Antibody variants against a MafI family immunity protein

The target is a MafI family immunity protein from Thermomonosporaceae, possibly a single domain of it.

Target sequence: MNLFRTHEDYIELRRWESRLAALLESLADRLDIAEREDAAEYLAHGESGLLIEFVADWIGEDERPITDEERAVLLALAGELDEQVRDRVARSLSPPGGAGGL

The binder is an antibody Fv with a heavy chain (HC) and a light chain (LC).

Starting design: VH: QVQLQQSGPRLVRPSQTLSLTCAISGDSVTKYFVAWSWIRQSPSRGLEWLGRTSYYSRWYDDYAVSVKSRITVNPDTSRNQFTLQLNSVTPEDTALYYCARQSFERKEGRRAFAYWGQGTLVTVSS VL: QSALTQPASVSGSPGQSITISCTGTSSVNIEVRGVSWYQQHPDKAPKVLLYEDSTRASGVSSRFSGSKSGNTASLTISGLQAEDQADYHCSSYPNFFSQVFGGGTKLTVL

Computed backbone of the complex, before any changes:
């Protein structure tokens, strides 16, 4: 669903999505083939906000390695959507066994 | 423990709307990384997934192509339940209908259905 | 026609092992997307046995095992028992937005 109300909203969304796509390229070797296909479908259907939450869950569920830079970008992208999204992403990336943050 | 309890009428006339309800206990209809699905079963088609609703800051719905023009799955957060509405039914919609919770997480099986309602046999007949 | 192909029936004797196959059709590729398996006794809802091709759900006997090679998944039941007589269904998701089931397999224990 495209919810653009102004030209500036459209430009901001496109920039935000470009940053997400770049993050996914950085994370690609940490995602299995099904996850990469799902991510592509999320982006194609304009569900990029949902994708952020799933990426965080995929990484956190298996305690997959993530760099400090990748983590910071993921949290920044989430926070630009909504503070509650950022908080949920932060919790997903810090499972009980994942404290101390690689 | 998650439990799903179904209710709704068992006889519906052709061209009317089939409506079923699935009440959830032990879990929230707004739980993240799951979906609330409807599945039906008939001798001729076996198990057939119809659609689902899921909550991630807002509601997302996905419907099977075969019923997409006629189906709505509606969550009700105040009653912690979700409903199936299938419009313009014909005798081919006669089936045993199940609600189920579907996981999106690998540790419980991505797209697997671990929790099912008891089933409701719905007959569509004049 | 089912999006996943299963044999309509299989049979075995107590103590034997049997295998039920689930093959993707030309429009449904299950090679990289996990398959789940369900047992259904008469007049009961399906019960999940396996997910992600081979992981047993909680409380499921180790007599049930799963594997996948190419576009065909397999459920194997070893040490067959009378209570294993049931219908067995496979399921997978051809894309993010949809779900499909196999046509089901009736297992008869002789």
């Amino acid at each position: 669903m495209n919810l653009f109300r102004t030209h500036e909203d459209y430009i901001e969304l496109r920039r935000w999505e470009s940053r997400l796509a770049a993050l996914l390229e950085s994370l690609a070797d940490r995602l299995d083939i099904a996850e990469r296909e799902d991510a592509a479908e999320y982006l194609a259907h304009g569900e990029s906000g949902l994708l952020i939450e799933f990426v965080a869950d995929w990484i956190g569920e298996d305690e997959r390695p993530i760099t400090d830079e990748e983590r910071a970008v993921l949290l920044a992208l989430a926070g630009e959507l909504d503070e509650q999204v950022r908080d949920r992403v932060a919790r997903s990336l810090s499972p009980p066994g994942g404290a101390g943050g690689l | 423990q998650v439990q799903l309890q179904q209710s709704g009428p068992r006889l519906v006339r052709p061209s009317q709307t089939l409506s079923l309800t699935c009440a959830i206990s032990g879990d929230s209809v707004t739980k993240y990384f799951v979906a609330w699905s409807w599945i039906r079963q008939s001798p001729s088609r076996g198990l057939e997934w119809l659609g689902r609703t899921s909550y991630y800051s807002r509601w997302y719905d996905d419907y099977a192509v075969s019923v997409k023009s006629r189906i709505t799955v509606n969550p009700d957060t105040s009653r912690n339940q979700f409903t199936l509405q299938l419009n313009s039914v014909t005798p081919e919609d006669t089936a045993l209908y199940y609600c189920a919770r579907q996981s999106f997480e690998r540790k419980e099986g991505r797209r697997a259905f671990a929790y099912w309602g008891q089933g409701t046999l719905v007959t569509v007949s004049s | 026609q089912s999006a996943l192909t299963q044999p309509a029936s299989v049979s075995g004797s107590p103590g034997q092992s049997i295998t039920i196959s689930c093959t993707g059709t030309s429009s449904v590729n299950i090679e990289v997307r996990g398959v789940s398996w369900y047992q259904q006794h008469p007049d009961k809802a399906p019960k999940v046995l396996l997910y992600e091709d081979s992981t047993r759900a909680s409380g499921v006997s180790s007599r049930f095992s799963g594997s996948k090679s190419g576009n065909t998944a397999s459920l194997t039941i070893s040490g067959l028992q009378a209570e294993d007589q049931a219908d067995y269904h496979c399921s997978s998701y051809p894309n993010f937005f949809s779900q499909v089931f196999g046509g089901g397999t009736k297992l008869t224990v002789l």

The target site is mostly helical and rich in acidic residues, including Asp38, Glu41, Asp57 and Glu61, with Tyr42, Leu50 and Phe54 offering nonpolar surface. All structures and binding effects here are computed predictions, not measurements.

Binder residues are marked HC or LC and numbered sequentially along each chain, not by an antibody scheme. Each round makes one change to the parent, the best design so far.

Does HC p.Glu105Asp leave predicted binding unchanged?

Result: No, it falls sharply. In CDR-H3, HC Glu105 rests against target Asp57, close to the negative charges of both Asp57 and Glu61. Aspartate keeps that charge on a shorter arm and may be less able to escape repulsion, though the variant cannot be placed reliably.

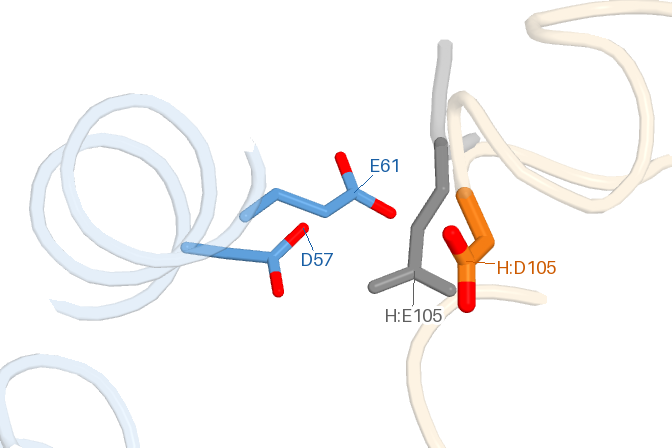
HC p.Glu105Asp beside target Asp57 and Glu61, with the old side chain gray, the new one orange and target residues blue. Each close-up shows one of several predicted models, with close polar atoms joined by dashes; the text goes by what most predictions agree on, which may be fewer bonds.

Is HC p.Phe33Tyr expected to make the binder stick better?

Result: No, predicted binding worsens. HC Phe33 in CDR-H1 lies against target Glu53, Phe54 and Asp57. An added hydroxyl may be awkward in this parent's arrangement, but there is no dependable model of the complex to confirm it.

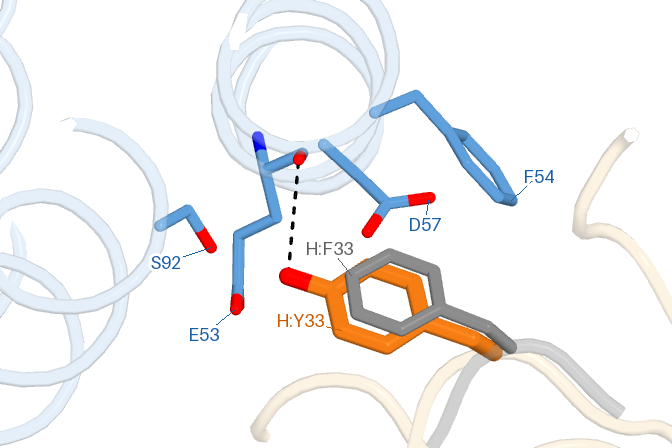
HC p.Phe33Tyr with target Glu53, Phe54 and Asp57.

With HC p.Arg106His, would the modelled binder be stronger or weaker?

Result: Weaker, by prediction. HC Arg106 in CDR-H3 forms a salt bridge with target Asp62 and a backbone hydrogen bond to Glu61. Histidine, shorter and mostly neutral, probably cannot keep the bridge, although its placement is uncertain.

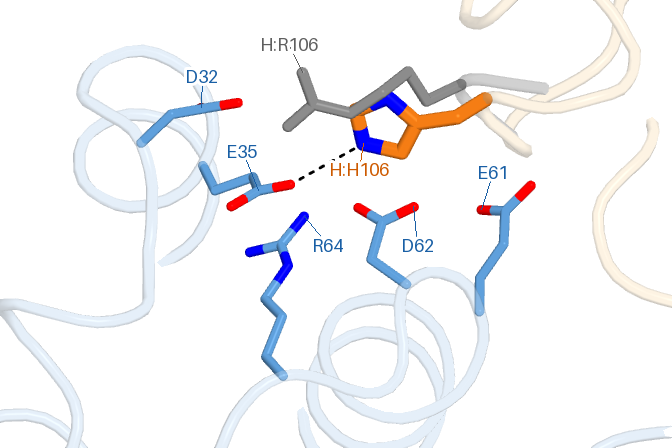
HC p.Arg106His with target Glu61, Asp62 and Arg64.

Imagine the parent with only HC p.Glu105Asn. How would its computed affinity compare?

Result: Computed affinity is comparable, so the parent stays. Asparagine removes the charge near target Asp57 and Glu61, and leans on Glu61 instead of Asp57. Neutralizing this position is apparently not enough by itself.

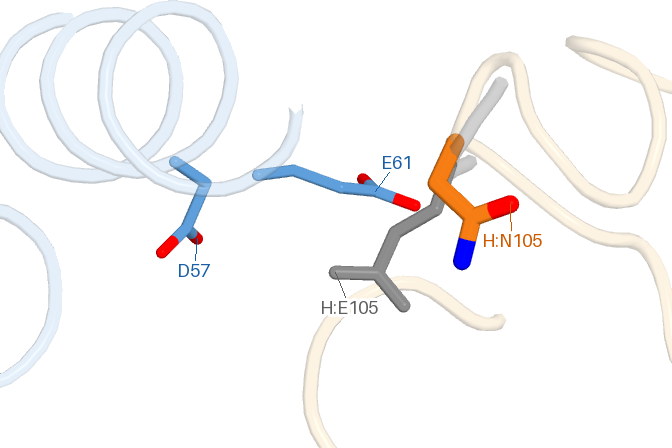
HC p.Glu105Asn near target Asp57 and Glu61.

Does predicted binding hold steady with HC p.Tyr60Pro?

Result: No, it drops steeply. HC Tyr60 in CDR-H2 covers target Glu47 and Leu50. Proline removes the aromatic ring and restricts the backbone, and either could explain why no convincing bound arrangement emerges.

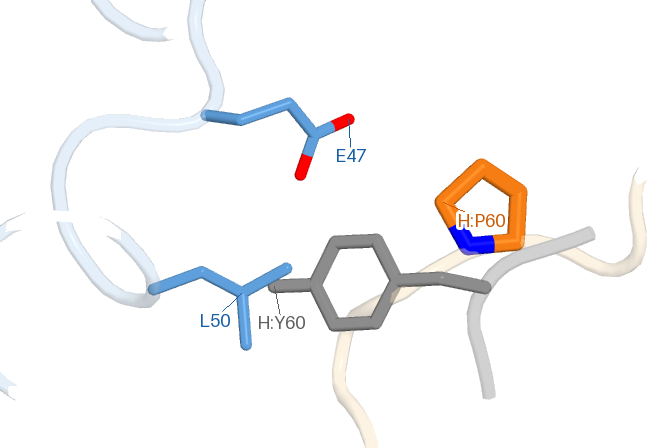
HC p.Tyr60Pro with target Glu47 and Leu50.

Does HC p.Lys107Arg tighten the modelled grip on the target?

Result: Yes, predicted binding improves, and the change is carried forward. At this CDR-H3 position, arginine keeps lysine's backbone hydrogen bond and packing with target Glu61 and adds a salt bridge to it. Both side chains are positive, so the gain plausibly comes from the reach and shape of the guanidinium group.

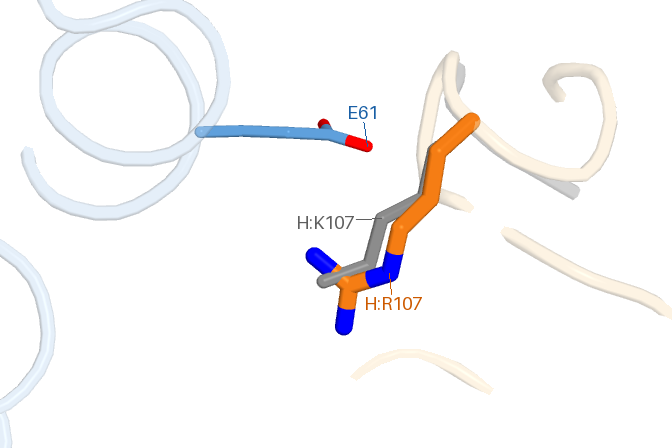
HC p.Lys107Arg beside target Glu61.

Would HC p.Tyr32Lys give a stronger or weaker predicted binder?

Result: Much weaker, as modelled. HC Tyr32 in CDR-H1 packs against target Arg88 and hydrogen-bonds to it. The lysine variant has no trustworthy pose, but it would trade that ring for a positive charge near another positive charge. Local partners seem to matter more than the site's overall acidity.

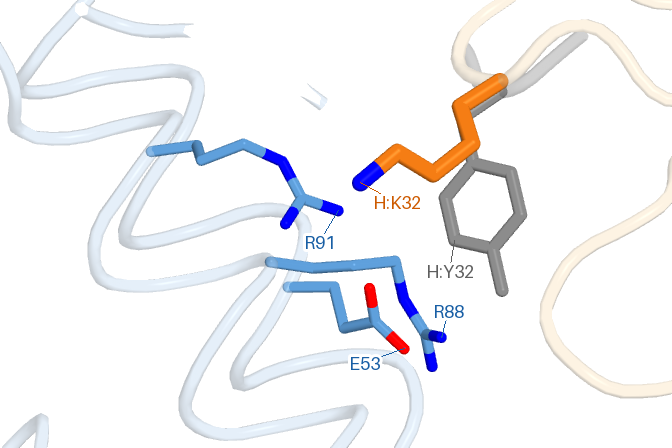
HC p.Tyr32Lys, laid onto the parent's pose, with target Glu53, Arg88 and Arg91.

Suppose the only difference is LC p.Asn95Ser. Where does expected affinity land?

Result: About where it was, and the parent is retained. Asparagine and serine both merely graze target Glu41, suggesting that neither contributes much from this spot in CDR-L3.

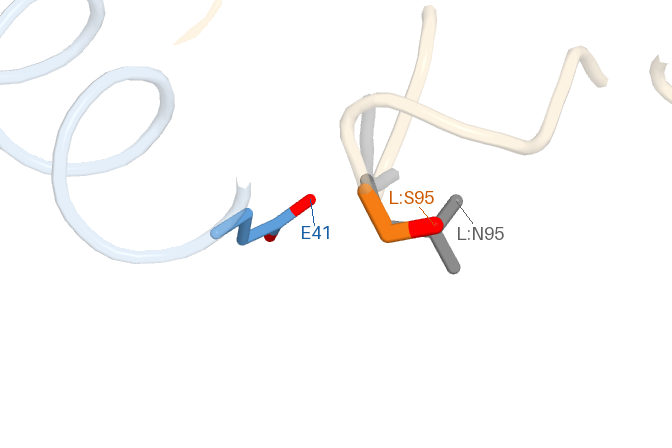
LC p.Asn95Ser near target Glu41.

Does HC p.Glu105Gly leave computed binding as it was?

Result: No, it rises, and this variant becomes the parent. Glycine removes the acid beside target Asp57 and Glu61 and only brushes the latter. Neighbors shift too: HC Phe33 leaves target Glu53 and meets Trp58 and Glu61, HC Tyr56 picks up target Glu53, and HC Tyr32 and HC Ser57 lose hydrogen bonds to target Arg88. Since neutral asparagine brings no gain, extra room or backbone freedom probably matters here.

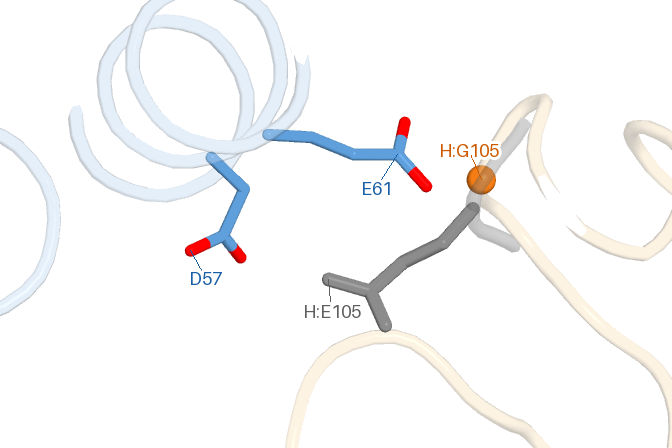
HC p.Glu105Gly with target Asp57 and Glu61.

Is the binder predicted to hold on better with LC p.Val32Tyr?

Result: No, predicted binding is far worse. Both residues contact target Ile33 from CDR-L1. Elsewhere, HC Phe33 and HC Tyr56 lose their newly gained packing, while HC Tyr32 regains its hydrogen bond to target Arg88. The bulky, rigid ring may nudge the whole Fv out of position.

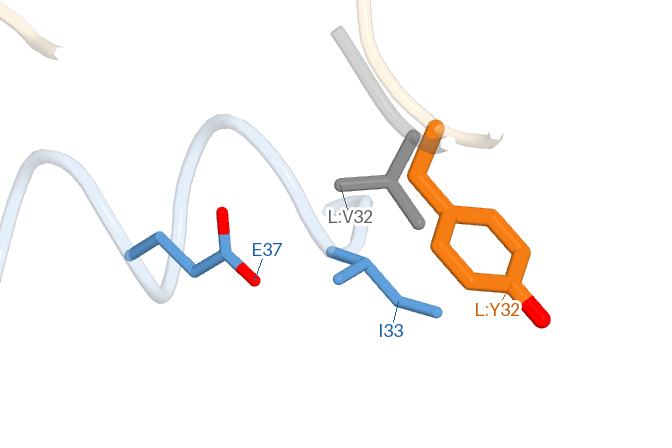
LC p.Val32Tyr beside target Ile33 and Glu37.

If HC p.Arg106Tyr is made, is modelled binding stronger or weaker?

Result: The prediction is far weaker. In this parent, HC Arg106 forms salt bridges with target Asp32 and Glu35, and the tyrosine variant finds no reliable placement. Together with the histidine result, this suggests that a long, positive side chain is valuable here despite nearby target Arg64.

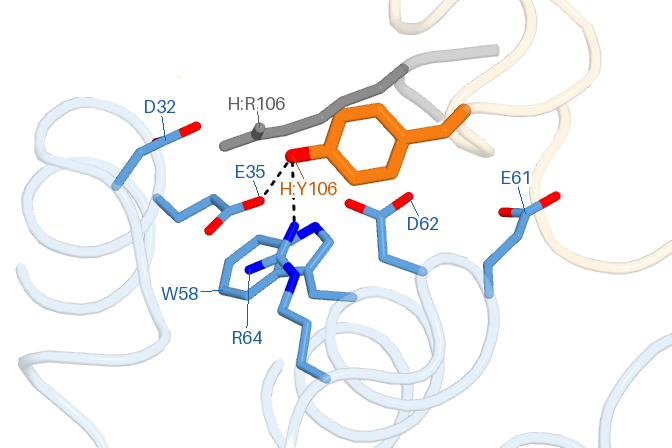
HC p.Arg106Tyr with target Asp32, Glu35, Glu61 and Arg64.

Picture the parent carrying LC p.Phe96Pro. How does its predicted affinity compare?

Result: Predicted affinity is higher, and the change is kept. In CDR-L3, proline maintains contact with target Asp38 and Tyr42, gives up Phe54, and packs against Glu41 in place of a backbone hydrogen bond. HC Arg111 trades its salt bridge with target Asp38 for a hydrogen bond to Tyr42. LC Phe97 gains contact with target Glu41, while LC Arg33 loses a salt bridge to it. Proline may hold the loop in a shape that suits this helix.

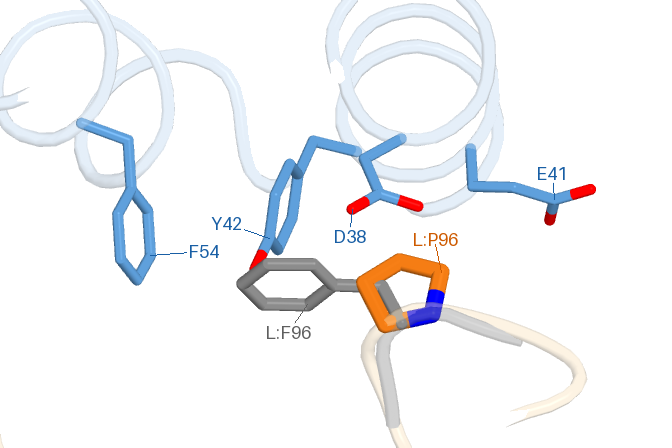
LC p.Phe96Pro with target Asp38, Glu41, Tyr42 and Phe54.

On the present parent, does HC p.Phe33Tyr leave predicted binding unchanged?

Result: Yes, roughly, so phenylalanine stays. Either ring now sits against target Asp57 and Glu61. The earlier penalty arose when the ring met target Glu53 and Phe54, so tolerance for the hydroxyl seems to depend on its surroundings.

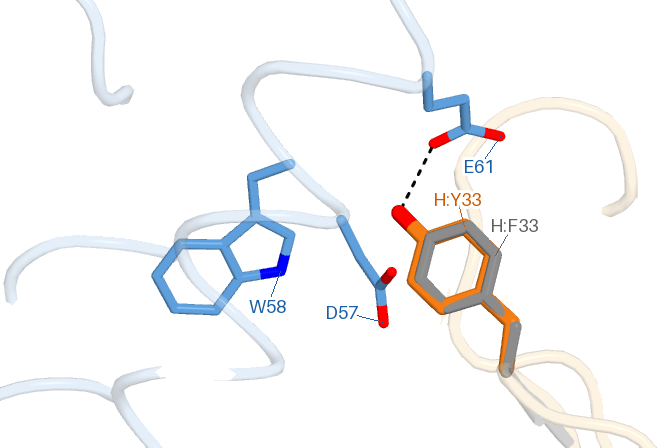
HC p.Phe33Tyr with target Asp57, Trp58 and Glu61.

Does LC p.Val32Lys improve computed binding?

Result: No, it stays about level, and valine remains. Lysine keeps contact with target Ile33 and adds packing and a salt bridge with Glu37, but LC Arg33 loses its own bridge to that glutamate. One charge pair apparently just replaces another.

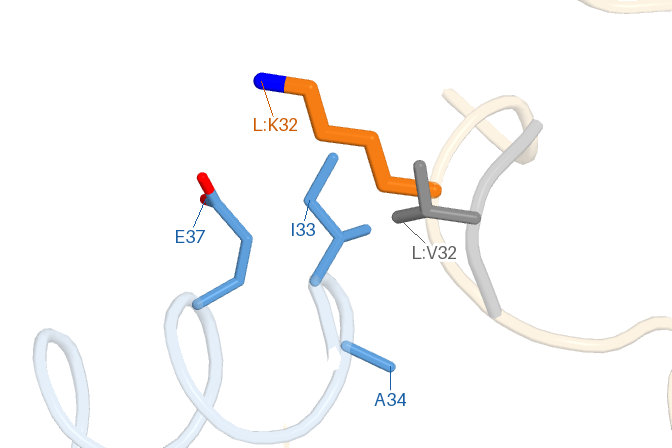
LC p.Val32Lys with target Ile33, Ala34 and Glu37.

Would HC p.Gly105His strengthen or weaken expected binding?

Result: Expected binding weakens. Histidine hydrogen-bonds to target Asp57 and presses against Glu61. Meanwhile, HC Phe33 loses contact with target Glu61, and HC Tyr56 and HC Ser57 lose hydrogen bonds to target Asp57 and Glu53, respectively. Bonds from HC Tyr32 and HC Ser57 to target Arg88 return. Filling this space seems to cost the neighbors more than it earns.

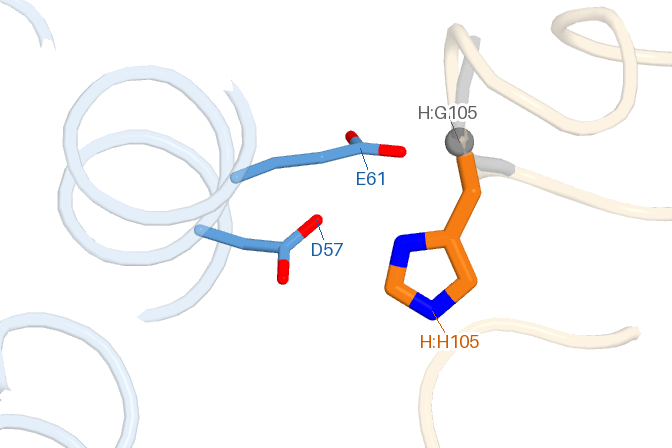
HC p.Gly105His beside target Asp57 and Glu61.

Consider a version differing only by LC p.Phe97Pro. How does its modelled affinity compare?

Result: Modelled affinity is far lower. LC Phe97 in CDR-L3 spans target Glu41, Tyr42 and His45, and with proline no credible complex is obtained. Lost aromatic surface is a likely cause, and consecutive prolines might also distort the loop.

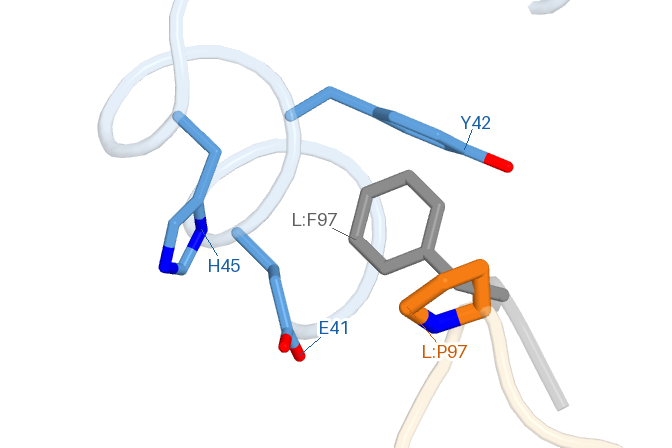
LC p.Phe97Pro with target Glu41, Tyr42 and His45.

The best design overall combines HC p.Lys107Arg, HC p.Glu105Gly and LC p.Phe96Pro. It is predicted to bind far better than the start, and its interface is modelled with confidence.

Final design: VH: QVQLQQSGPRLVRPSQTLSLTCAISGDSVTKYFVAWSWIRQSPSRGLEWLGRTSYYSRWYDDYAVSVKSRITVNPDTSRNQFTLQLNSVTPEDTALYYCARQSFGRREGRRAFAYWGQGTLVTVSS VL: QSALTQPASVSGSPGQSITISCTGTSSVNIEVRGVSWYQQHPDKAPKVLLYEDSTRASGVSSRFSGSKSGNTASLTISGLQAEDQADYHCSSYPNPFSQVFGGGTKLTVL

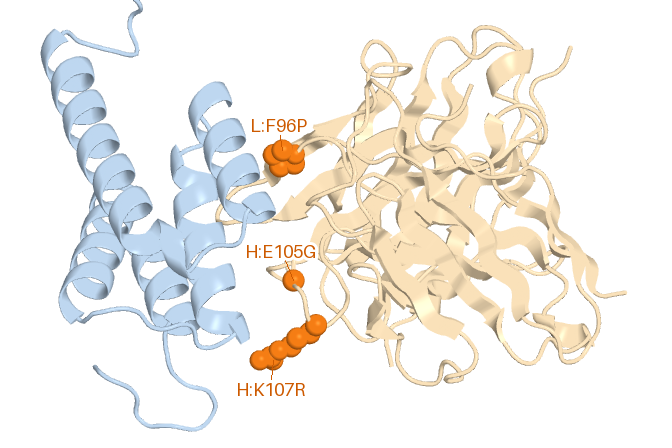
The whole final complex, with the target pale blue, the binder pale orange and side chains that differ from the start as orange spheres.

The predictions favor arginines facing the target's acids. HC Arg106 pairs with target Asp32, Glu35 and Asp62, while HC Arg107 holds target Glu61, through hydrogen bonds and packing in the final model. HC Arg58, HC Arg110 and LC Arg33 also form salt bridges, though no round tests them. Aromatic rings are preferred at HC Tyr32, HC Tyr60 and LC Phe97, and either phenylalanine or tyrosine serves at HC 33 in the final setting. Glycine is favored at HC 105 and proline at LC 96, apparently for the fit they allow their neighbors.

The predictions argue against an acid or histidine at HC 105, histidine or tyrosine at HC 106, lysine at HC 32 facing target Arg88, tyrosine at LC 32, and proline at HC 60 or LC 97. They also suggest weighing each new contact against those it displaces.